User: The target is a DUF2188 domain-containing protein from Dyella.

Target sequence: MKSVYSICERDGRQWCITLGQRLVRSQLCPAVAIKLARHLAREHHDSTGVPSRVEFLGGEMPIVLGSYGVQ

Starting minibinder: NPKDKKEIKKLAKEMKKHLAEMKELAKQIDKLDPDLGEIAQNFINHLERALKKVAAEGILEKAKALHAEHKGFVALFKEMLKEAKEEAAQ

Here is the predicted structure of the unmutated complex.
Amino acid sequence: MKSVYSICERDGRQWCITLGQRLVRSQLCPAVAIKLARHLAREHHDSTGVPSRVEFLGGEMPIVLGSYGVQ
Amino acid sequence: NPKDKKEIKKLAKEMKKHLAEMKELAKQIDKLDPDLGEIAQNFINHLERALKKVAAEGILEKAKALHAEHKGFVALFKEMLKEAKEEAAQ
Repeated sequence: MKSVYSICERDGRQWCITLGQRLVRSQLCPAVAIKLARHLAREHHDSTGVPSRVEFLGGEMPIVLGSYGVQ
Repeated sequence: NPKDKKEIKKLAKEMKKHLAEMKELAKQIDKLDPDLGEIAQNFINHLERALKKVAAEGILEKAKALHAEHKGFVALFKEMLKEAKEEAAQ
């Protein structure tokens, strides 16, 4: 079991954070989206013990931006 | 294809210039927000690896896509720096 927070750009410059298929936040600027996603993933792991990570989905391959716990 | 090789070489030179610009922006970001600076470096490392792969494969369509991606990341780095400056001014 693991939690993956994904950051993606939607409709031009609007950045979103998702957890699986669920939209967690939208209408974010880039630095805020990055920082918030890392905070959410860290807190998810701290509160549940579930391995969590942040991925950026802007290119061909995901880019890991944070990893919390054993993956 | 000789035409594709020539165009890919041109695109690679442009991407290296974009990477140099991103590296300078990352230094500025890192001074203001080291956590964001670390993220910027992760983006740079990814783009450098992708450039080496595309140059070796010699596939023009992939080189064009990666070139557009590099330009997009330059714009992203400028936004990240702007946000870091605004946060530092508060």

All structures and binding effects here are computed predictions, so experiments might show something different.

Binder H46, in helix 2, rests against target I63. After H46I, does binding go down?

Model: Yes, predicted binding goes down sharply, and the starting design remains the current lead. No reliable bound arrangement emerges. Isoleucine may look like a natural partner for target I63, but histidine's flat, polar ring perhaps fits this spot better.

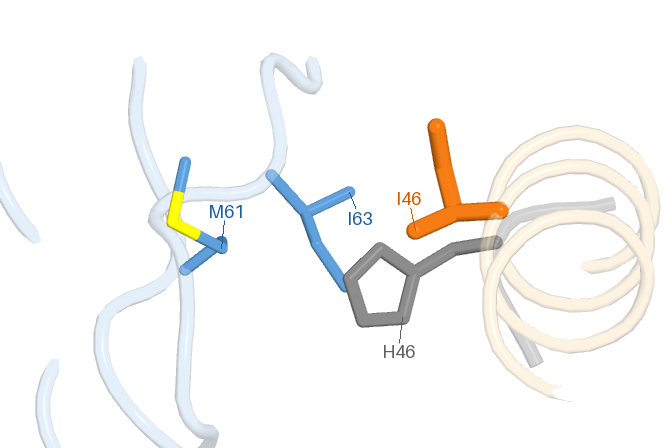
H46I beside target M61 and I63, with the old side chain gray, the new one orange and target residues blue. Here and below, any dashes link polar atoms that lie close in one sampled model; the text goes by what most predictions agree on, which may be fewer bonds.

User: Binder E69, in helix 3, grazes target G58 and G59. Is E69I an upgrade?

Model: No, it is a large predicted downgrade, with no dependable placement on the target. A branched, oily side chain may be a poor match for the exposed backbone of these glycines.

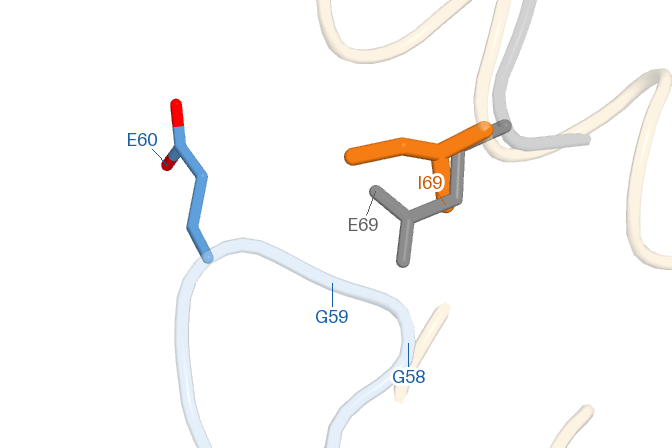
E69I near target G58, G59 and E60.

User: Binder E38 only brushes target R38, as binder E69 does the glycines. Does the E38D, E69Q variant bind less well than the current lead?

Model: Yes, it is expected to bind less well. D38 has no lasting contact, and Q69 skims target G59. Binder F73 gains target I63, but binder I39 loses target L65, and binder E83 loses its hydrogen bond to target A31. Shortening one acid or neutralizing the other could be responsible.

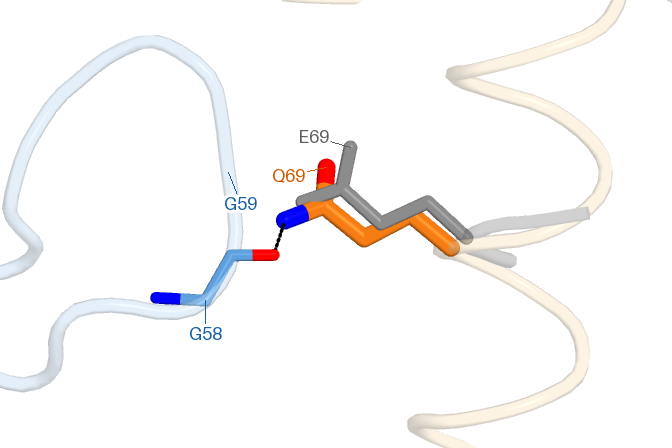
E69Q near target G58 and G59.

User: Binder L36 lies against target A31, while binder E83 touches target C29 and A31 and hydrogen-bonds to the latter's backbone. Is the L36F, E83I variant a stronger binder?

Model: No, it is predicted to be about equivalent and is not kept. F36 reaches target A31 and K35, while I83 retains only packing on A31. Salt bridges form from binder D35 and E38 to target R38, and from binder E87 to target K35, but binder I39 leaves target L65. Gains and losses plausibly cancel.

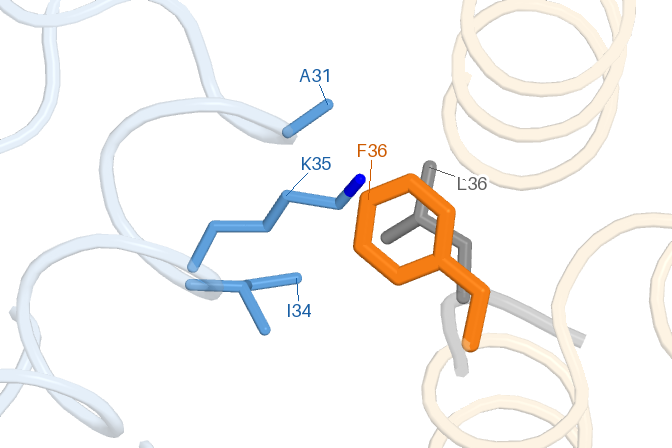
L36F with target A31, I34 and K35.

User: If L36V alone shortens that leucine facing target A31, is the complex more or less stable?

Model: Less stable in the prediction, and the binder's position becomes uncertain. Valine may fall short of the target helix, and it is also less suited to the binder's own helix 2.

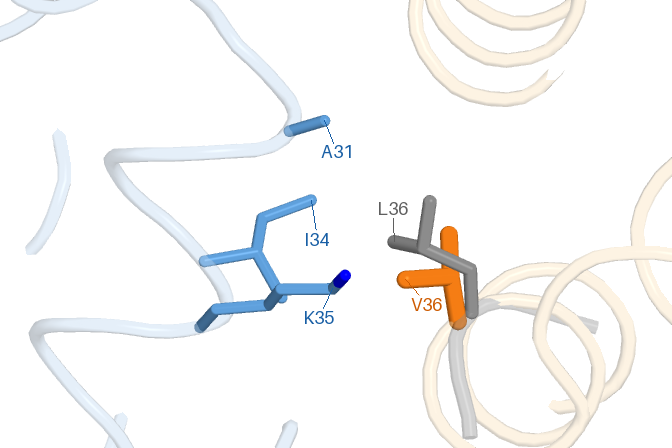
L36V with target A31, I34 and K35.

User: Binder H46 meets target I63, and binder E79 pairs with target R13 while touching P30. Judge the H46M, E79Q variant: does binding drop?

Model: Yes, modelled binding drops. The binder shifts, M46 finds no consistent partner, and Q79 hydrogen-bonds to target E9. Binder F73 picks up target I63, while binder E83 loses target C29. Given H46I, removing the histidine is a likely cost, though the two substitutions are not separated.

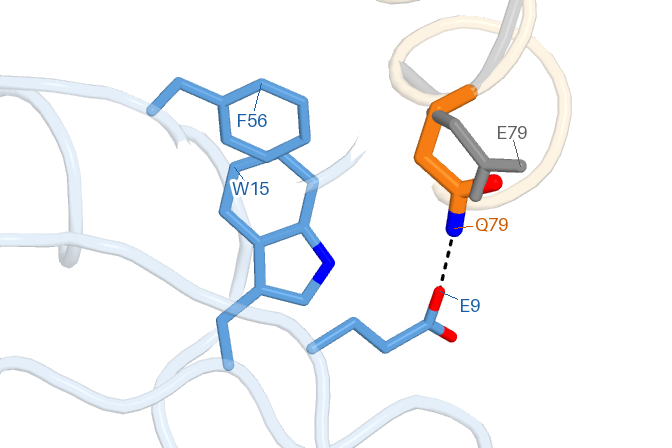
E79Q with target E9, W15 and F56, the old binder overlaid on the new pose.

User: Binder L36 and H46 cover target A31 and I63, respectively. After L36N and H46N, does binding go down?

Model: Yes, computed binding goes down steeply, leaving no trustworthy complex to inspect. Small polar amides probably cover these nonpolar target residues poorly.

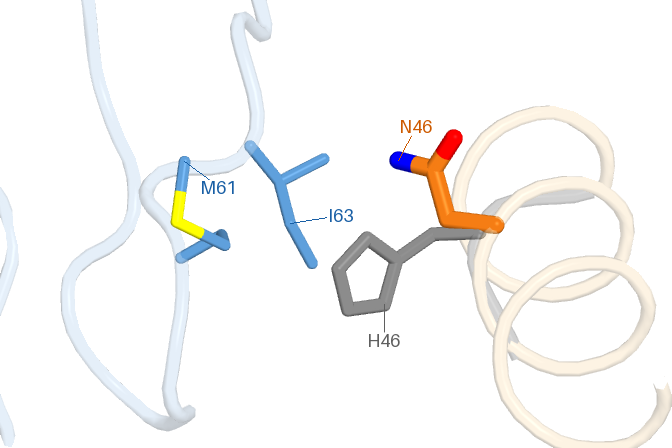
H46N with target M61 and I63, the variant overlaid on the earlier pose.

User: Binder E79 has its salt bridge to target R13, and binder E83 its hydrogen bond to target A31. Is E79V with E83L an upgrade?

Model: No, the prediction is a severe downgrade, without a settled binding position. Neither new side chain can make those polar bonds. Since an earlier variant tolerates E83I alongside L36F, the lost hydrogen bond may not be the whole explanation.

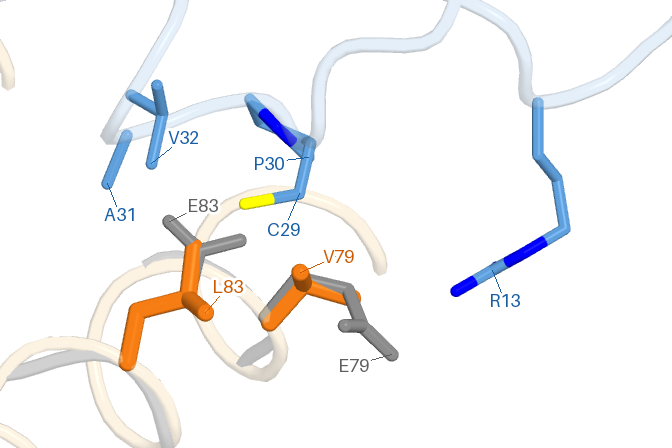
E79V and E83L with target R13, C29, P30 and A31, overlaid on the earlier pose.

User: Binder D33, in a loop, forms a salt bridge with target K35. Does the D33Q variant bind less well than the current lead?

Model: Yes, far less well by prediction, and no convincing pose appears. Neutral glutamine cannot balance the lysine's positive charge, which suggests that this pair helps anchor the binder.

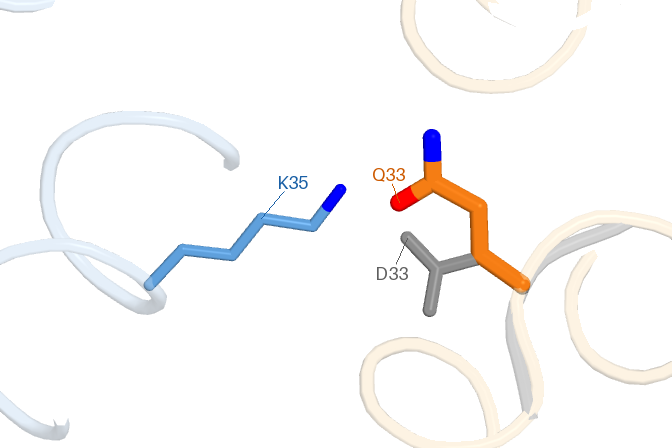
D33Q with target K35, overlaid on the earlier pose.

User: Binder F43 nestles against target F56, I63 and L65, while binder E38 just reaches target R38. Is the E38L, F43I variant a stronger binder?

Model: No, it is predicted to be weaker. The binder moves, L38 makes no persistent contact, and I43 keeps only target L65. The aromatic ring probably spans this hydrophobic patch better, although losing the acid may also matter.

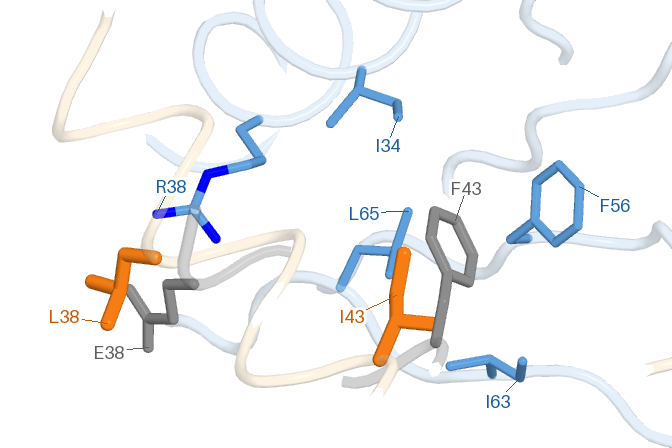
F43I and E38L with target I34, R38, F56, I63 and L65.

User: Binder K31 in helix 1 and A55 in helix 2 have no regular contact with the target. With K31E and A55K, is the complex more or less stable?

Model: About equally stable, as modelled, so the current lead is unchanged. Neither new residue engages the target, which probably explains why the altered charges matter little.

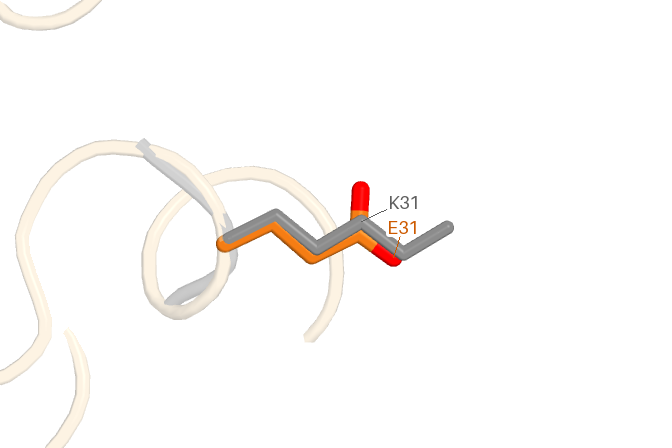
K31E, with no target residue close enough to draw.

User: Binder N42, in helix 2, lightly touches target V64. Judge the N42L variant: does binding drop?

Model: No, predicted binding climbs greatly, and this variant becomes the current lead. L42 settles against target L65, and binder E38 gains a salt bridge to target R38. Replacing a polar amide with leucine likely extends the hydrophobic cover over the target's strand.

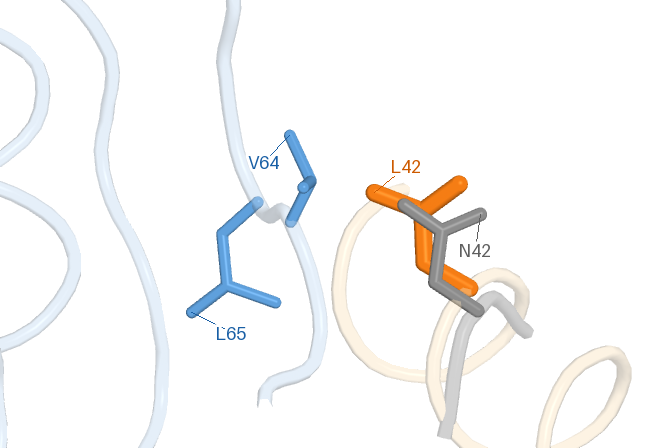
N42L with target V64 and L65.

User: In that lead, binder I39 contacts target I34, R38 and L65, and binder H46 still meets target I63. After I39V and H46G, does binding go down?

Model: Yes, it is expected to go down. V39 keeps the same partners, but G46 hardly reaches target I63, and binder E83 loses its packing on target C29 and A31. Glycine is the likelier culprit, since it removes the ring and may loosen the helix.

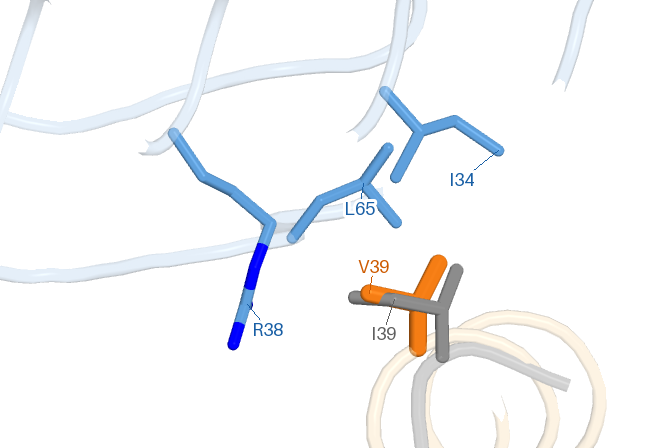
I39V with target I34, R38 and L65.

User: On helix 3, binder F73 presses on target F56 and I63, and binder L76 on target W15, P30 and F56. Is F73E with L76F an upgrade?

Model: No, it is a major computed downgrade, and the binder cannot be placed reliably. Glutamate brings a charge into a hydrophobic patch, while phenylalanine may crowd the leucine's site. Either could do the damage.

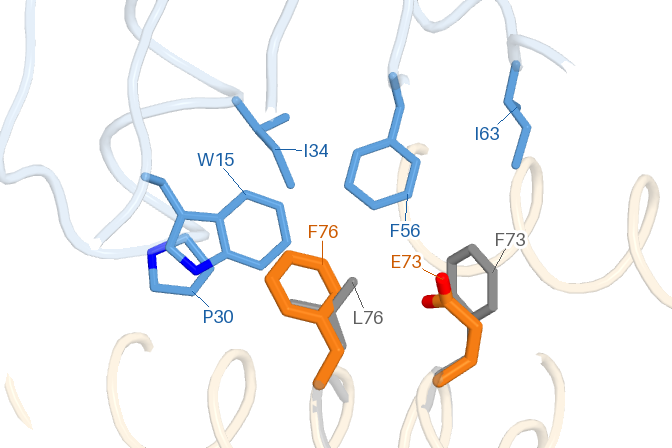
F73E and L76F with target W15, P30, I34, F56 and I63, overlaid on the earlier pose.

User: F73I alone replaces the ring facing target F56 and I63. Does this variant bind less well than the current lead?

Model: No, it is predicted to bind about as well, and the lead keeps F73. I73 holds target F56 but not I63. Binder E38 loses its bridge to target R38, and binder F43 loses target I34. Those losses do not explain the level result, but a nonaromatic hydrophobic residue apparently suffices here.

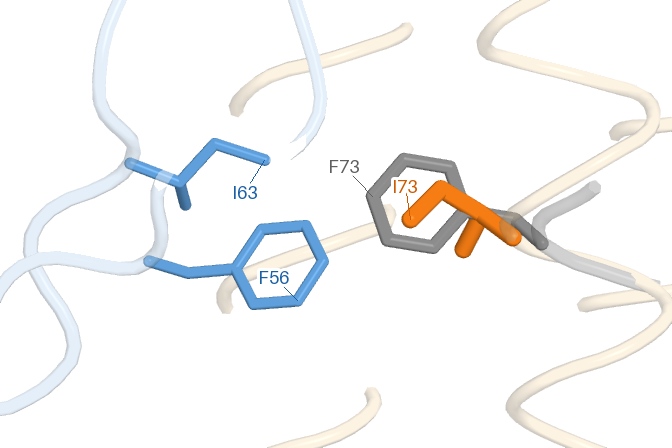
F73I with target F56 and I63.

User: Binder I39 sits among target I34, R38 and L65, and binder E69 now leans on target G59. Is the I39F, E69D variant a stronger binder?

Model: No, it is modelled as much weaker. The binder docks differently, with F39 against target I34, F56 and L65, and D69 bridging to target R13. The bulky ring may not fit the original arrangement, though the shorter acid could contribute.

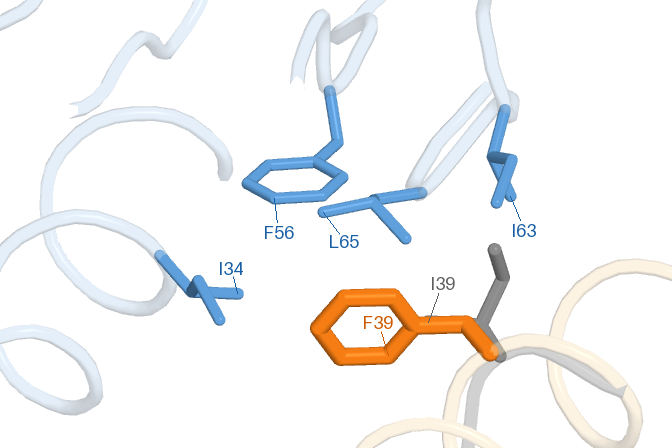
I39F with target I34, F56, I63 and L65, the old binder overlaid on the new pose.

User: Binder E38 pairs with target R38, and binder E83 lies along target C29, P30 and A31 with its backbone hydrogen bond. With E38R and E83K, is the complex more or less stable?

Model: Far less stable, according to the prediction. The binder's new arginine sits close to target R38, and K83 keeps only packing on target A31, although binder L36 gains target K35. Charge repulsion is a likely cost, as is losing a hydrogen-bond acceptor at the start of the target helix.

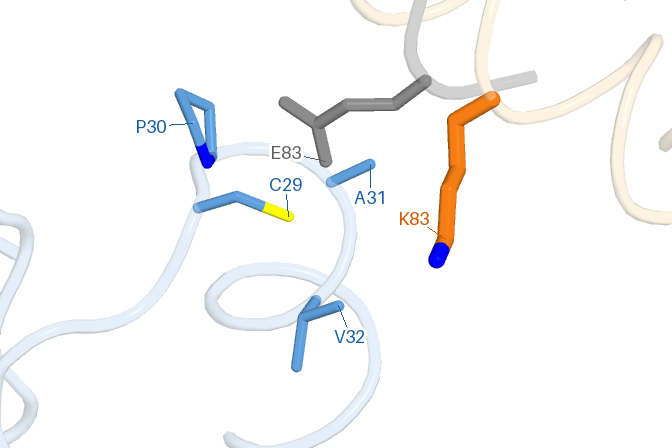
E83K with target C29, P30, A31 and V32.

User: Binder I39 touches target I34, R38 and L65, while binder E79 now contacts only target P30. Judge the I39A, E79Q variant: does binding drop?

Model: No, computed binding climbs, making this the current lead. A39 only skims its former partners, and Q79 stays on target P30. Nearby, binder D33 gains packing on target K35, binder D35 bridges to target R38, and binder L36 reaches target I34. Alanine may let helix 2 seat more snugly, but neither substitution can be credited alone.

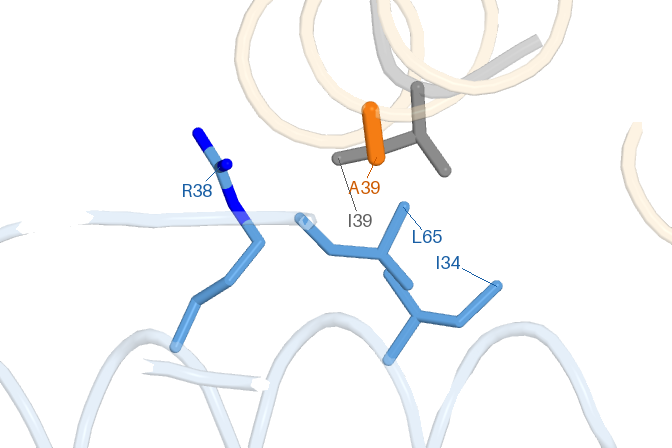
I39A with target I34, R38 and L65.

User: Binder L76 tucks against target W15 and P30. After L76W, does binding go down?

Model: Yes, predicted binding goes down heavily. W76 keeps both partners and adds target E9, but binder L36 loses target K35 and binder M80 loses target I34. The large indole may wedge the surfaces apart.

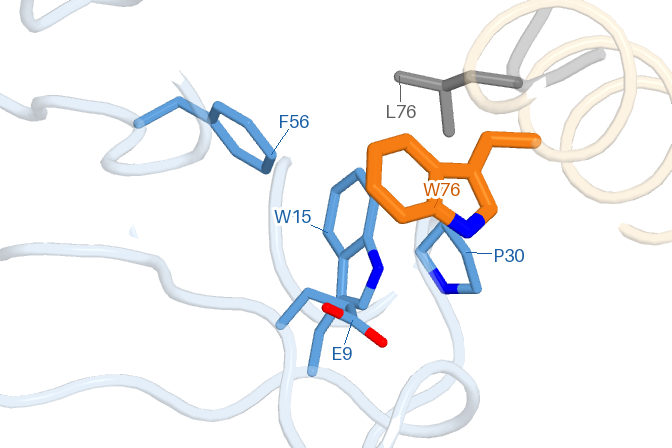
L76W with target E9, W15, P30 and F56.

User: Which design is best overall, and what does this target want?

Model: The best carries I39A, N42L and E79Q. It is predicted to bind far better than the start, with a confidently modelled interface.

Final sequence: NPKDKKEIKKLAKEMKKHLAEMKELAKQIDKLDPDLGEAAQLFINHLERALKKVAAEGILEKAKALHAEHKGFVALFKQMLKEAKEEAAQ

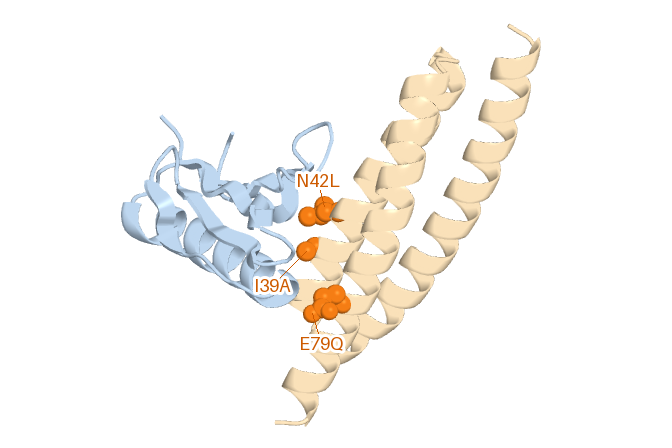
The final complex, with the target pale blue, the binder pale orange and side chains that differ from the start as orange spheres.

The predictions favor hydrophobic cover over target F56, I63 and L65, supplied by binder L42, F43 and either phenylalanine or isoleucine at 73, with histidine kept at 46. Binder L36 suits the target helix, and binder L76 suits target W15 and P30. Alanine at 39 is favored together with glutamine at 79.

Around that core, they favor acids: binder D33 for target K35, binder D35 and E38 for target R38, and binder E69 and E83 for the backbone of target E60 and A31, respectively. They disfavor neutralizing binder D33, shrinking L36, replacing H46, isoleucine at 69 and tryptophan at 76. Paired substitutions also caution against bulk at 39, an acid at 73 and positive charge at 38 or 83.